Side-chain substitutions in a minibinder against a DUF1905 protein

The target is a DUF1905 domain-containing protein from the Terrabacteria group.

Target sequence: MARFKGVLTPTPRGGGGTLVPVPKAIAAQLGLKGMPKVQAVIAGQRYRGSLMPMGDGTYCLGVLKSIQEAAGVEQGDTVTVELELDTAPRTVEPPPDLAGVLAREKKAAAAWDRLSFTNKKEMARSLEEAKKPETRQRRLAAALQRLRA

Starting binder sequence: PSPEERLKAMIKLFERSSVEQMRNLAKQLRYVLGKLQRGEEDDDEVREFIDFQMPLFEKLMRAR

Co-folded model of the target and the binder:
């Protein structure tokens, strides 16, 4: 586990994304290479994903809007980051409502199992982030349409 | 093109760059390519990684 402070910075593509530079010393401490898989705590919020190398010994850590909102931070703010290599199995537990359907429908369960880690993670997060039951039901229906196709 | 084919093309372009940072990035991409070829990387994660680098790639094409 490595700990550092960084400034929330706009991404190079300008698509509304935010990143935190990972200092060269931290990258060396963790032995980061290529596209390393990491777990982090960013301003008290959990993150799991990959770092982007910059070619100068530093890396970029992407910061989701949901993390920024939960932590009450924005671009320009300095945040504390705790970072470590992610050695855990690349599995995603489906949210309970989705899991219930997968338990009953073999075709949908097989389709879920074939999804990449990234796609499973995004589908689960979309459901979990829904604030209203109506929104969650619509997102669940959309997810199942993709899995049943 | 596949993520593997895209990585190979990016590596070839960057490793010939006069800019040291780009040559170092090529080394990091070659490490990723090795893992992808051994089945130790997910195609979709690599595709997203490549797409993040596209603006930098476009700038380097102008510098050729």
């Amino acid at each position: 586990m490595a700990r550092f402070k960084g400034v929330l910075t706009p991404t190079p593509r300008g698509g509304g994304g935010t990143l935190v530079p990972v200092p060269k010393a931290i990258a060396a401490q963790l032995g980061l290479k290529g596209m390393p898989k990491v777990q982090a705590v960013i301003a008290g919020q959990r993150y799991r994903g990959s770092l982007m190398p910059m070619g100068d010994g530093t890396y970029c850590l992407g910061v989701l809007k949901s993390i920024q909102e939960a932590a009450g931070v924005e671009q320009g703010d300095t945040v504390t980051v705790e970072l470590e290599l992610d050695t855990a199995p690349r599995t995603v537990e489906p949210p309970p409502d989705l899991a219930g359907v997968l338990a009953r429908e073999k075709k949908a369960a097989a389709a879920w199992d074939r999804l990449s880690f990234t796609n499973k993670k995004e589908m689960a997060r979309s459901l979990e982030e829904a604030k209203k039951p109506e929104t969650r039901q619509r997102r669940l229906a959309a997810a199942l349409q993709r899995l049943r196709a | 093109p596949s993520p593997e084919e895209r990585l190979k093309a990016m590596i070839k372009l960057f490793e010939r760059s006069s800019v040291e940072q780009m040559r170092n990035l090529a080394k990091q991409l070659r490490y990723v390519l090795g893992k992808l070829q051994r089945g130790e990387e997910d195609d979709d994660e690599v595709r997203e990684f490549i797409d993040f680098q596209m603006p930098l790639f476009e700038k380097l094409m102008r510098a050729r």

All structures and changes in binding here come from prediction, not measurement.

The first candidate, Y31->A/M54->W, is predicted to be neutral, so the starting binder remains the parent, the design on which substitutions are made. Alanine gives up the contacts that Y31, in helix 2, makes with target K33 and G34. Binder position 54, in helix 3, has no lasting contact as either residue. The tyrosine appears dispensable, although new contacts elsewhere may compensate.

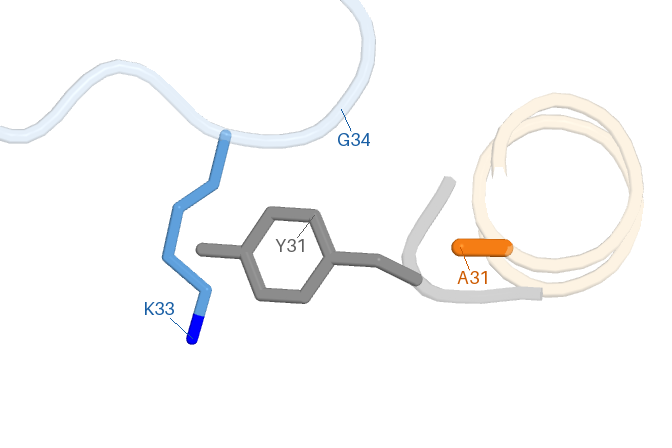
Y31->A beside target K33 and G34, with the old side chain gray, the new one orange and target residues blue. Here and below, any dashes link polar atoms that lie close in one sampled model; only those that persist from model to model count as bonds in the text.

With Q28->L, predicted affinity decreases sharply. In helix 2 of the parent, Q28 rests against target P53 and hydrogen-bonds to target Y59 and the G55 backbone. Leucine cannot form these bonds, which probably explains why the candidate has no reliable placement on the target.

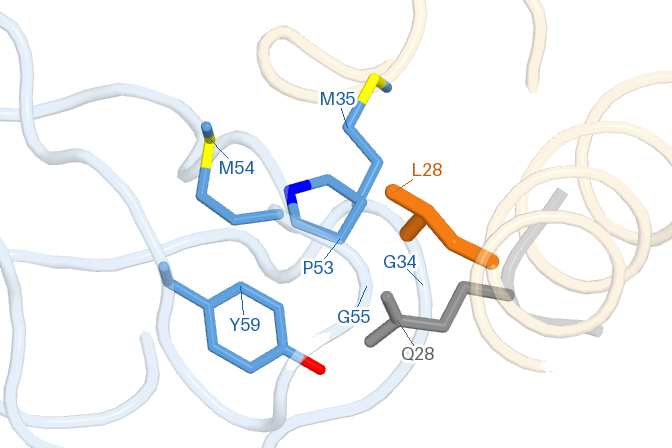
Q28->L overlaid on the parent's pose, with target G34, M35, P53, M54, G55 and Y59.

D44->E is predicted to be highly damaging. In helix 3, D44 hydrogen-bonds to target S116 and N119. Glutamate keeps the charge but is longer and may fit poorly here, though the modelled complex is too uncertain to show this.

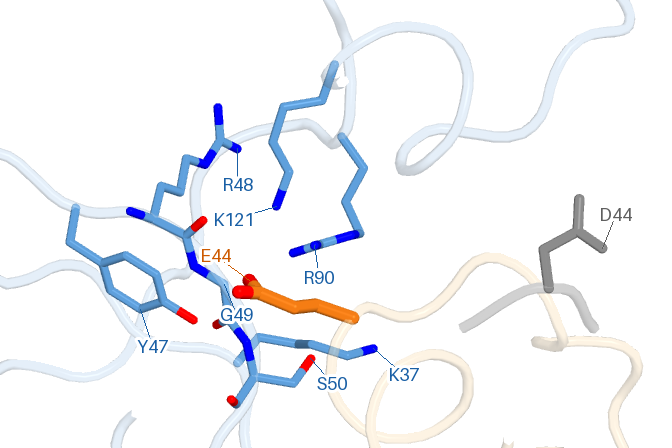
D44->E overlaid on the parent's pose, with target K37, Y47, R48, G49, S50, R90 and K121.

D44->S/E45->P is predicted to destabilize the complex greatly, leaving no dependable binding geometry. Besides changing D44, it removes the carboxylate with which E45 pairs with target K37 and R90. Proline could also distort helix 3, but the two substitutions cannot be judged separately.

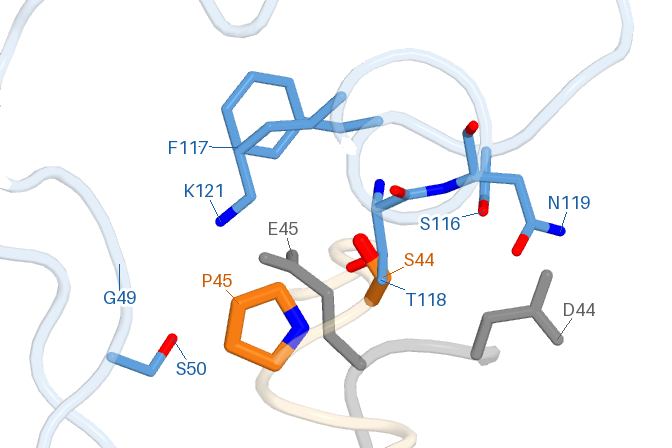
D44->S/E45->P overlaid on the parent's pose, with target G49, S50, S116, F117, T118, N119 and K121.

Q21->F, in helix 2, is predicted to be strongly deleterious. The glutamine hydrogen-bonds to the backbone of target M54 and lies against G55 and D56 in the same loop. The candidate cannot be placed with confidence, plausibly because a bulky ring offers that backbone no polar partner.

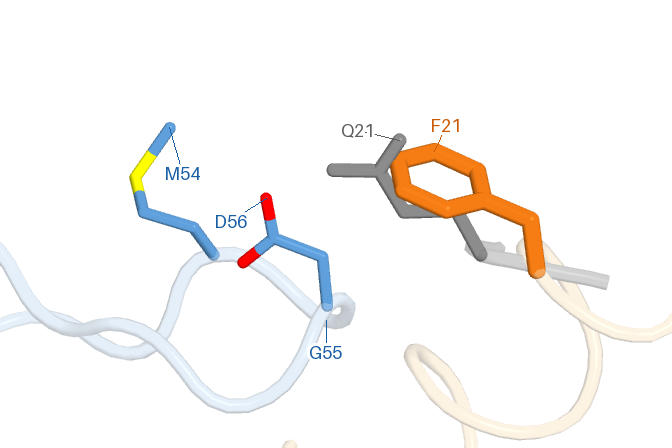
Q21->F overlaid on the parent's pose, with target M54, G55 and D56.

Predicted affinity also decreases steeply for E41->N. From a binder loop, E41 forms a salt bridge with target K37. Asparagine is shorter and uncharged, and losing this attraction may be why no convincing complex emerges.

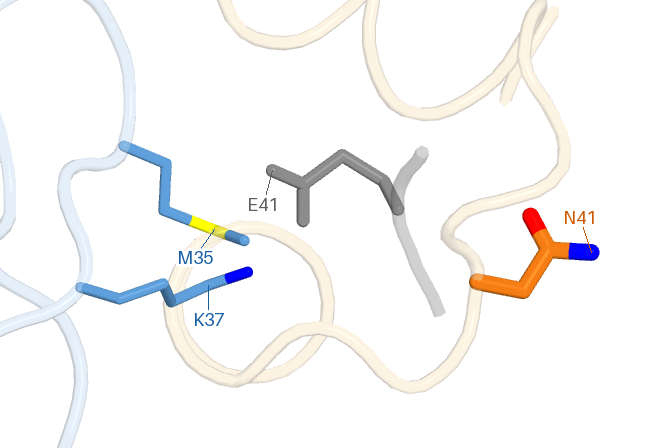
E41->N overlaid on the parent's pose, with target M35 and K37.

K12->R/G34->E increases predicted affinity, and the candidate becomes the parent. Neither binder position, in helix 1 and helix 2 respectively, holds a steady contact before or after, although binder Q28 gains one with target G34. The contacts do not readily explain the gain. Replacing a flexible glycine may steady helix 2, but neither substitution is tested alone.

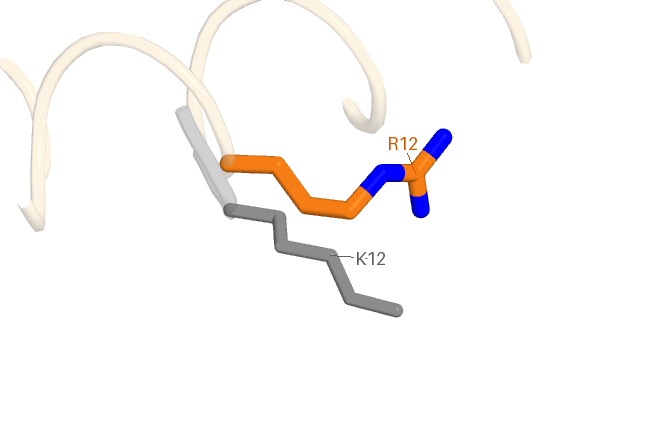
K12->R, with no target residue near enough to draw.

Q21->F/E41->R is predicted to be severely damaging, and its position on the target is unresolved. It removes the amide that bonds to the target M54 backbone and puts a positive charge where glutamate paired with target K37. Either could contribute, and the phenylalanine is already unfavorable alone.

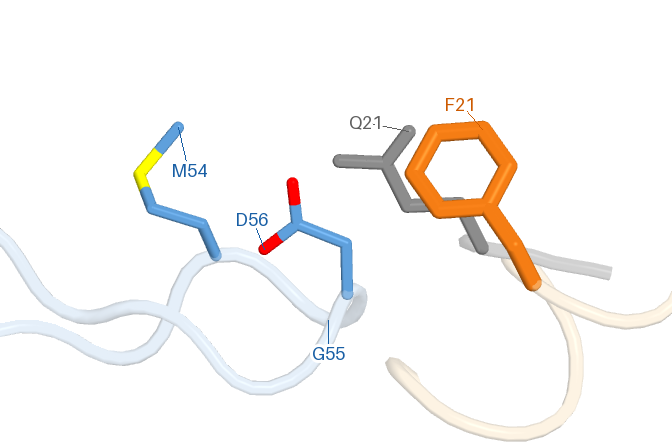
Q21->F overlaid on the parent's pose, with target M54, G55 and D56.

For Y31->I/D44->P, the prediction is a large destabilization of the complex, with no trustworthy pose. In the parent, Y31 lies against target K33 and G34, and D44 bonds to target S116. Proline offers no polar side chain and may disturb helix 3, while the branched isoleucine may suit helix 2 poorly. Their shares of the loss are unknown.

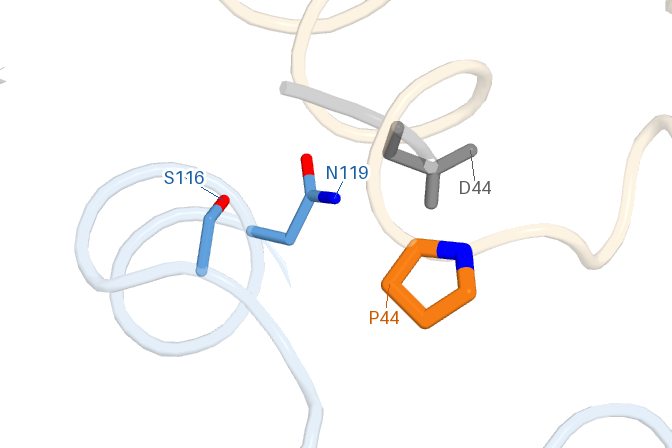
D44->P with target S116 and N119.

P55->A is predicted to be highly beneficial and is carried into the parent. The proline in helix 3 only grazes target R13, whereas alanine sits against both P12 and R13. Binder F52 also reaches target P12, and binder L25 adds target M54 and G55, although binder Q21 and Q53 lose contact with target D56 and M52, respectively. Restoring a backbone NH probably makes the helix more regular and improves its fit against the target loop.

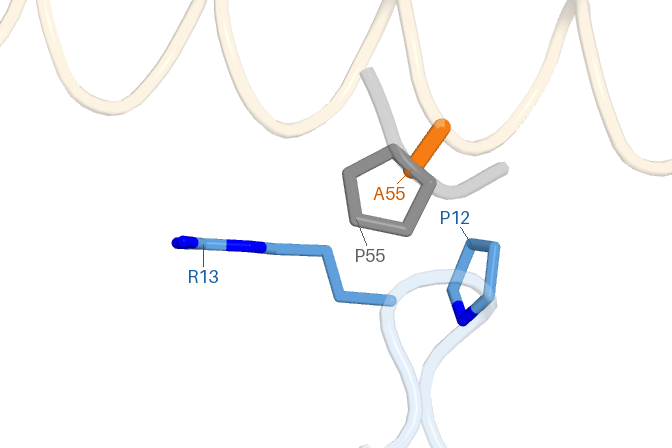
P55->A with target P12 and R13.

E41->D/Q53->F greatly decreases predicted affinity. Aspartate keeps the salt bridge to target K37, while phenylalanine, in helix 3, trades a hydrogen bond to the target P53 backbone for contact with target M52. The binder shifts, and its Y31, E45 and F52 lose contact with target G34, S50 and P12, respectively. The ring is a plausible cause, but the shorter acid could also pull the binder out of place.

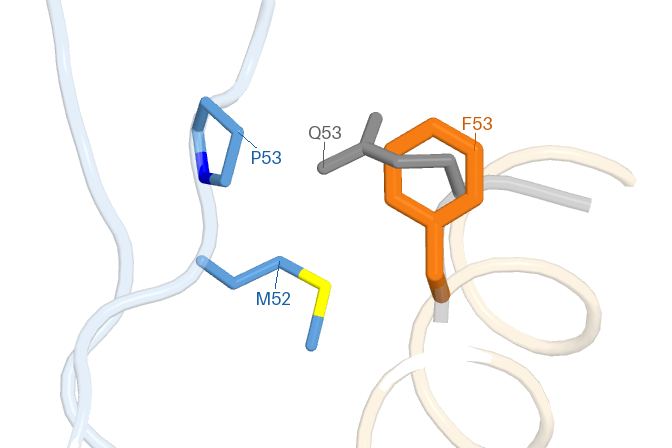
Q53->F with target M52 and P53.

F49->D is predicted to be very deleterious. From helix 3, F49 covers the nonpolar target residues M35, M52 and P53. Aspartate still touches the methionines and adds a salt bridge to target K37 and a hydrogen bond to target S50, but it leaves P53, and binder E45 loses its own bond to S50. The new polar contacts apparently cannot repay the cost of putting a charge on a hydrophobic patch.

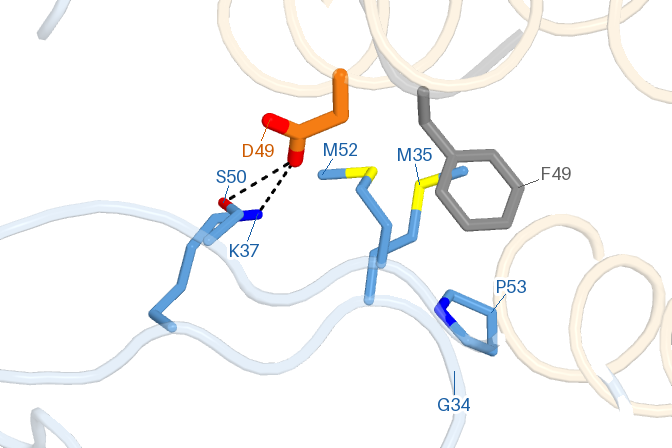
F49->D with target G34, M35, K37, S50, M52 and P53.

L56->I, in helix 3, is predicted to be tolerated, and the parent is kept. Both isomers touch target M54, and isoleucine also reaches target P12. The binder loop gains contacts with target F117 and T118 while binder D44 lets go of target S116, so gains and losses may cancel.

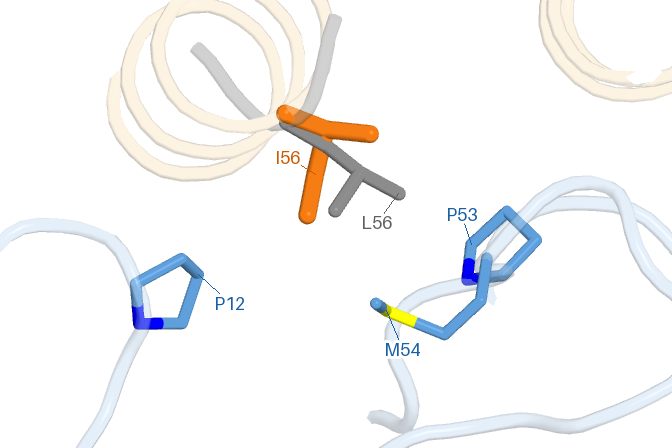
L56->I with target P12, P53 and M54.

Predicted affinity is essentially unchanged by V32->A, which is not retained. Valine in helix 2 nestles against target G34 and M35, whereas alanine just brushes G34. Here too the binder loop picks up target F117 and T118, perhaps offsetting the lost packing.

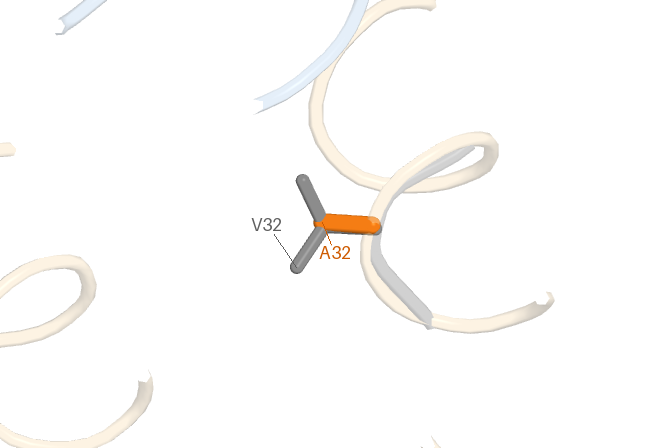
V32->A with the parent overlaid on the candidate's pose and no target residue near enough to draw.

E34->A/E45->D is predicted to be neutral, leaving the parent as it is. Binder position 34 still has no persistent contact. The shorter acid at 45 no longer reaches target M35 or S50 but keeps the salt bridge with target R90, suggesting that charge matters more here than length.

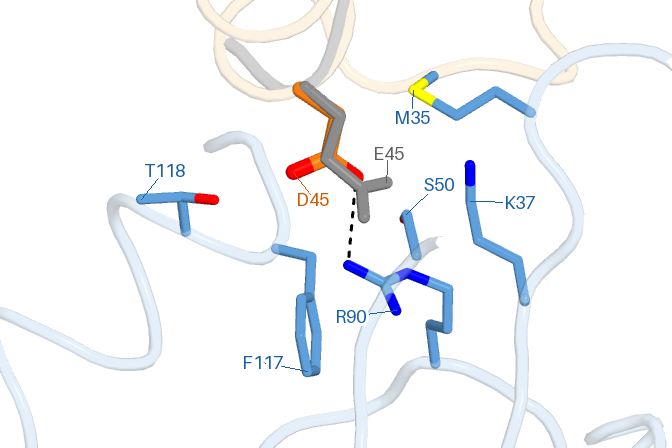
E45->D with target M35, K37, S50, R90, F117 and T118.

D44->T is predicted to be tolerated but is not adopted. Threonine loses the hydrogen bonds to target S116 and N119 and makes no stable contact in their place. Those bonds therefore seem dispensable in this parent, and the earlier losses involving position 44 may reflect shape, accompanying substitutions or the different parents.

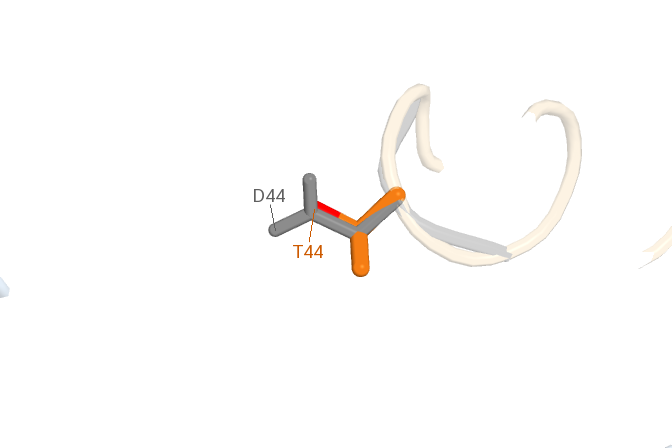
D44->T with the parent overlaid on the candidate's pose and no target residue near enough to draw.

The best design overall carries K12->R/G34->E/P55->A, and its predicted affinity is far higher than that of the starting binder.

Final binder sequence: PSPEERLKAMIRLFERSSVEQMRNLAKQLRYVLEKLQRGEEDDDEVREFIDFQMALFEKLMRAR

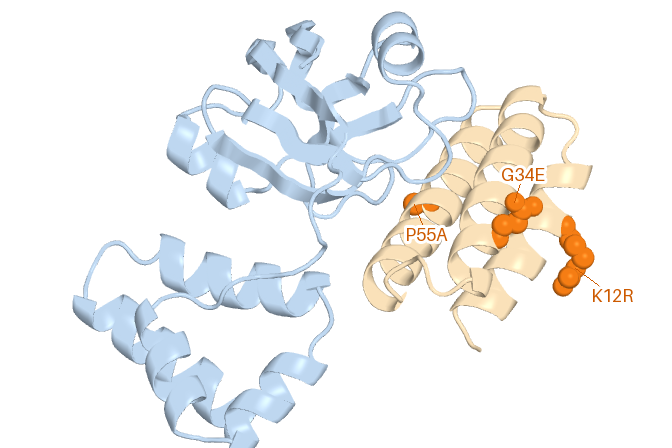
The whole final complex, with the target pale blue, the binder pale orange and the side chains that differ from the start as orange spheres.

The predictions favor a binder that covers target M35, M52, P53 and M54 with nonpolar side chains, notably F49, accompanied by L25, F52 and leucine or isoleucine at 56. Around this patch, they favor glutamines at binder positions 21 and 28, and possibly 53, which hydrogen-bond to the target's loop backbones and Y59. Acids are preferred at binder positions 41 and 45, facing target K37 and R90. At binder position 55, against target P12 and R13, alanine is much preferred to proline.

Binder R12 and E34 help as a pair without steady target contact, while positions 31 and 32 appear to accept alanine, and 44 accepts threonine as well as aspartate. The predictions argue against hydrophobic replacements for the bonding glutamines, a charge at 49, loss of the acid at 41, glutamate at 44 and proline along the binding face of helix 3. An added salt bridge or hydrogen bond does not by itself raise predicted affinity, since the side chain must also suit the surface around it.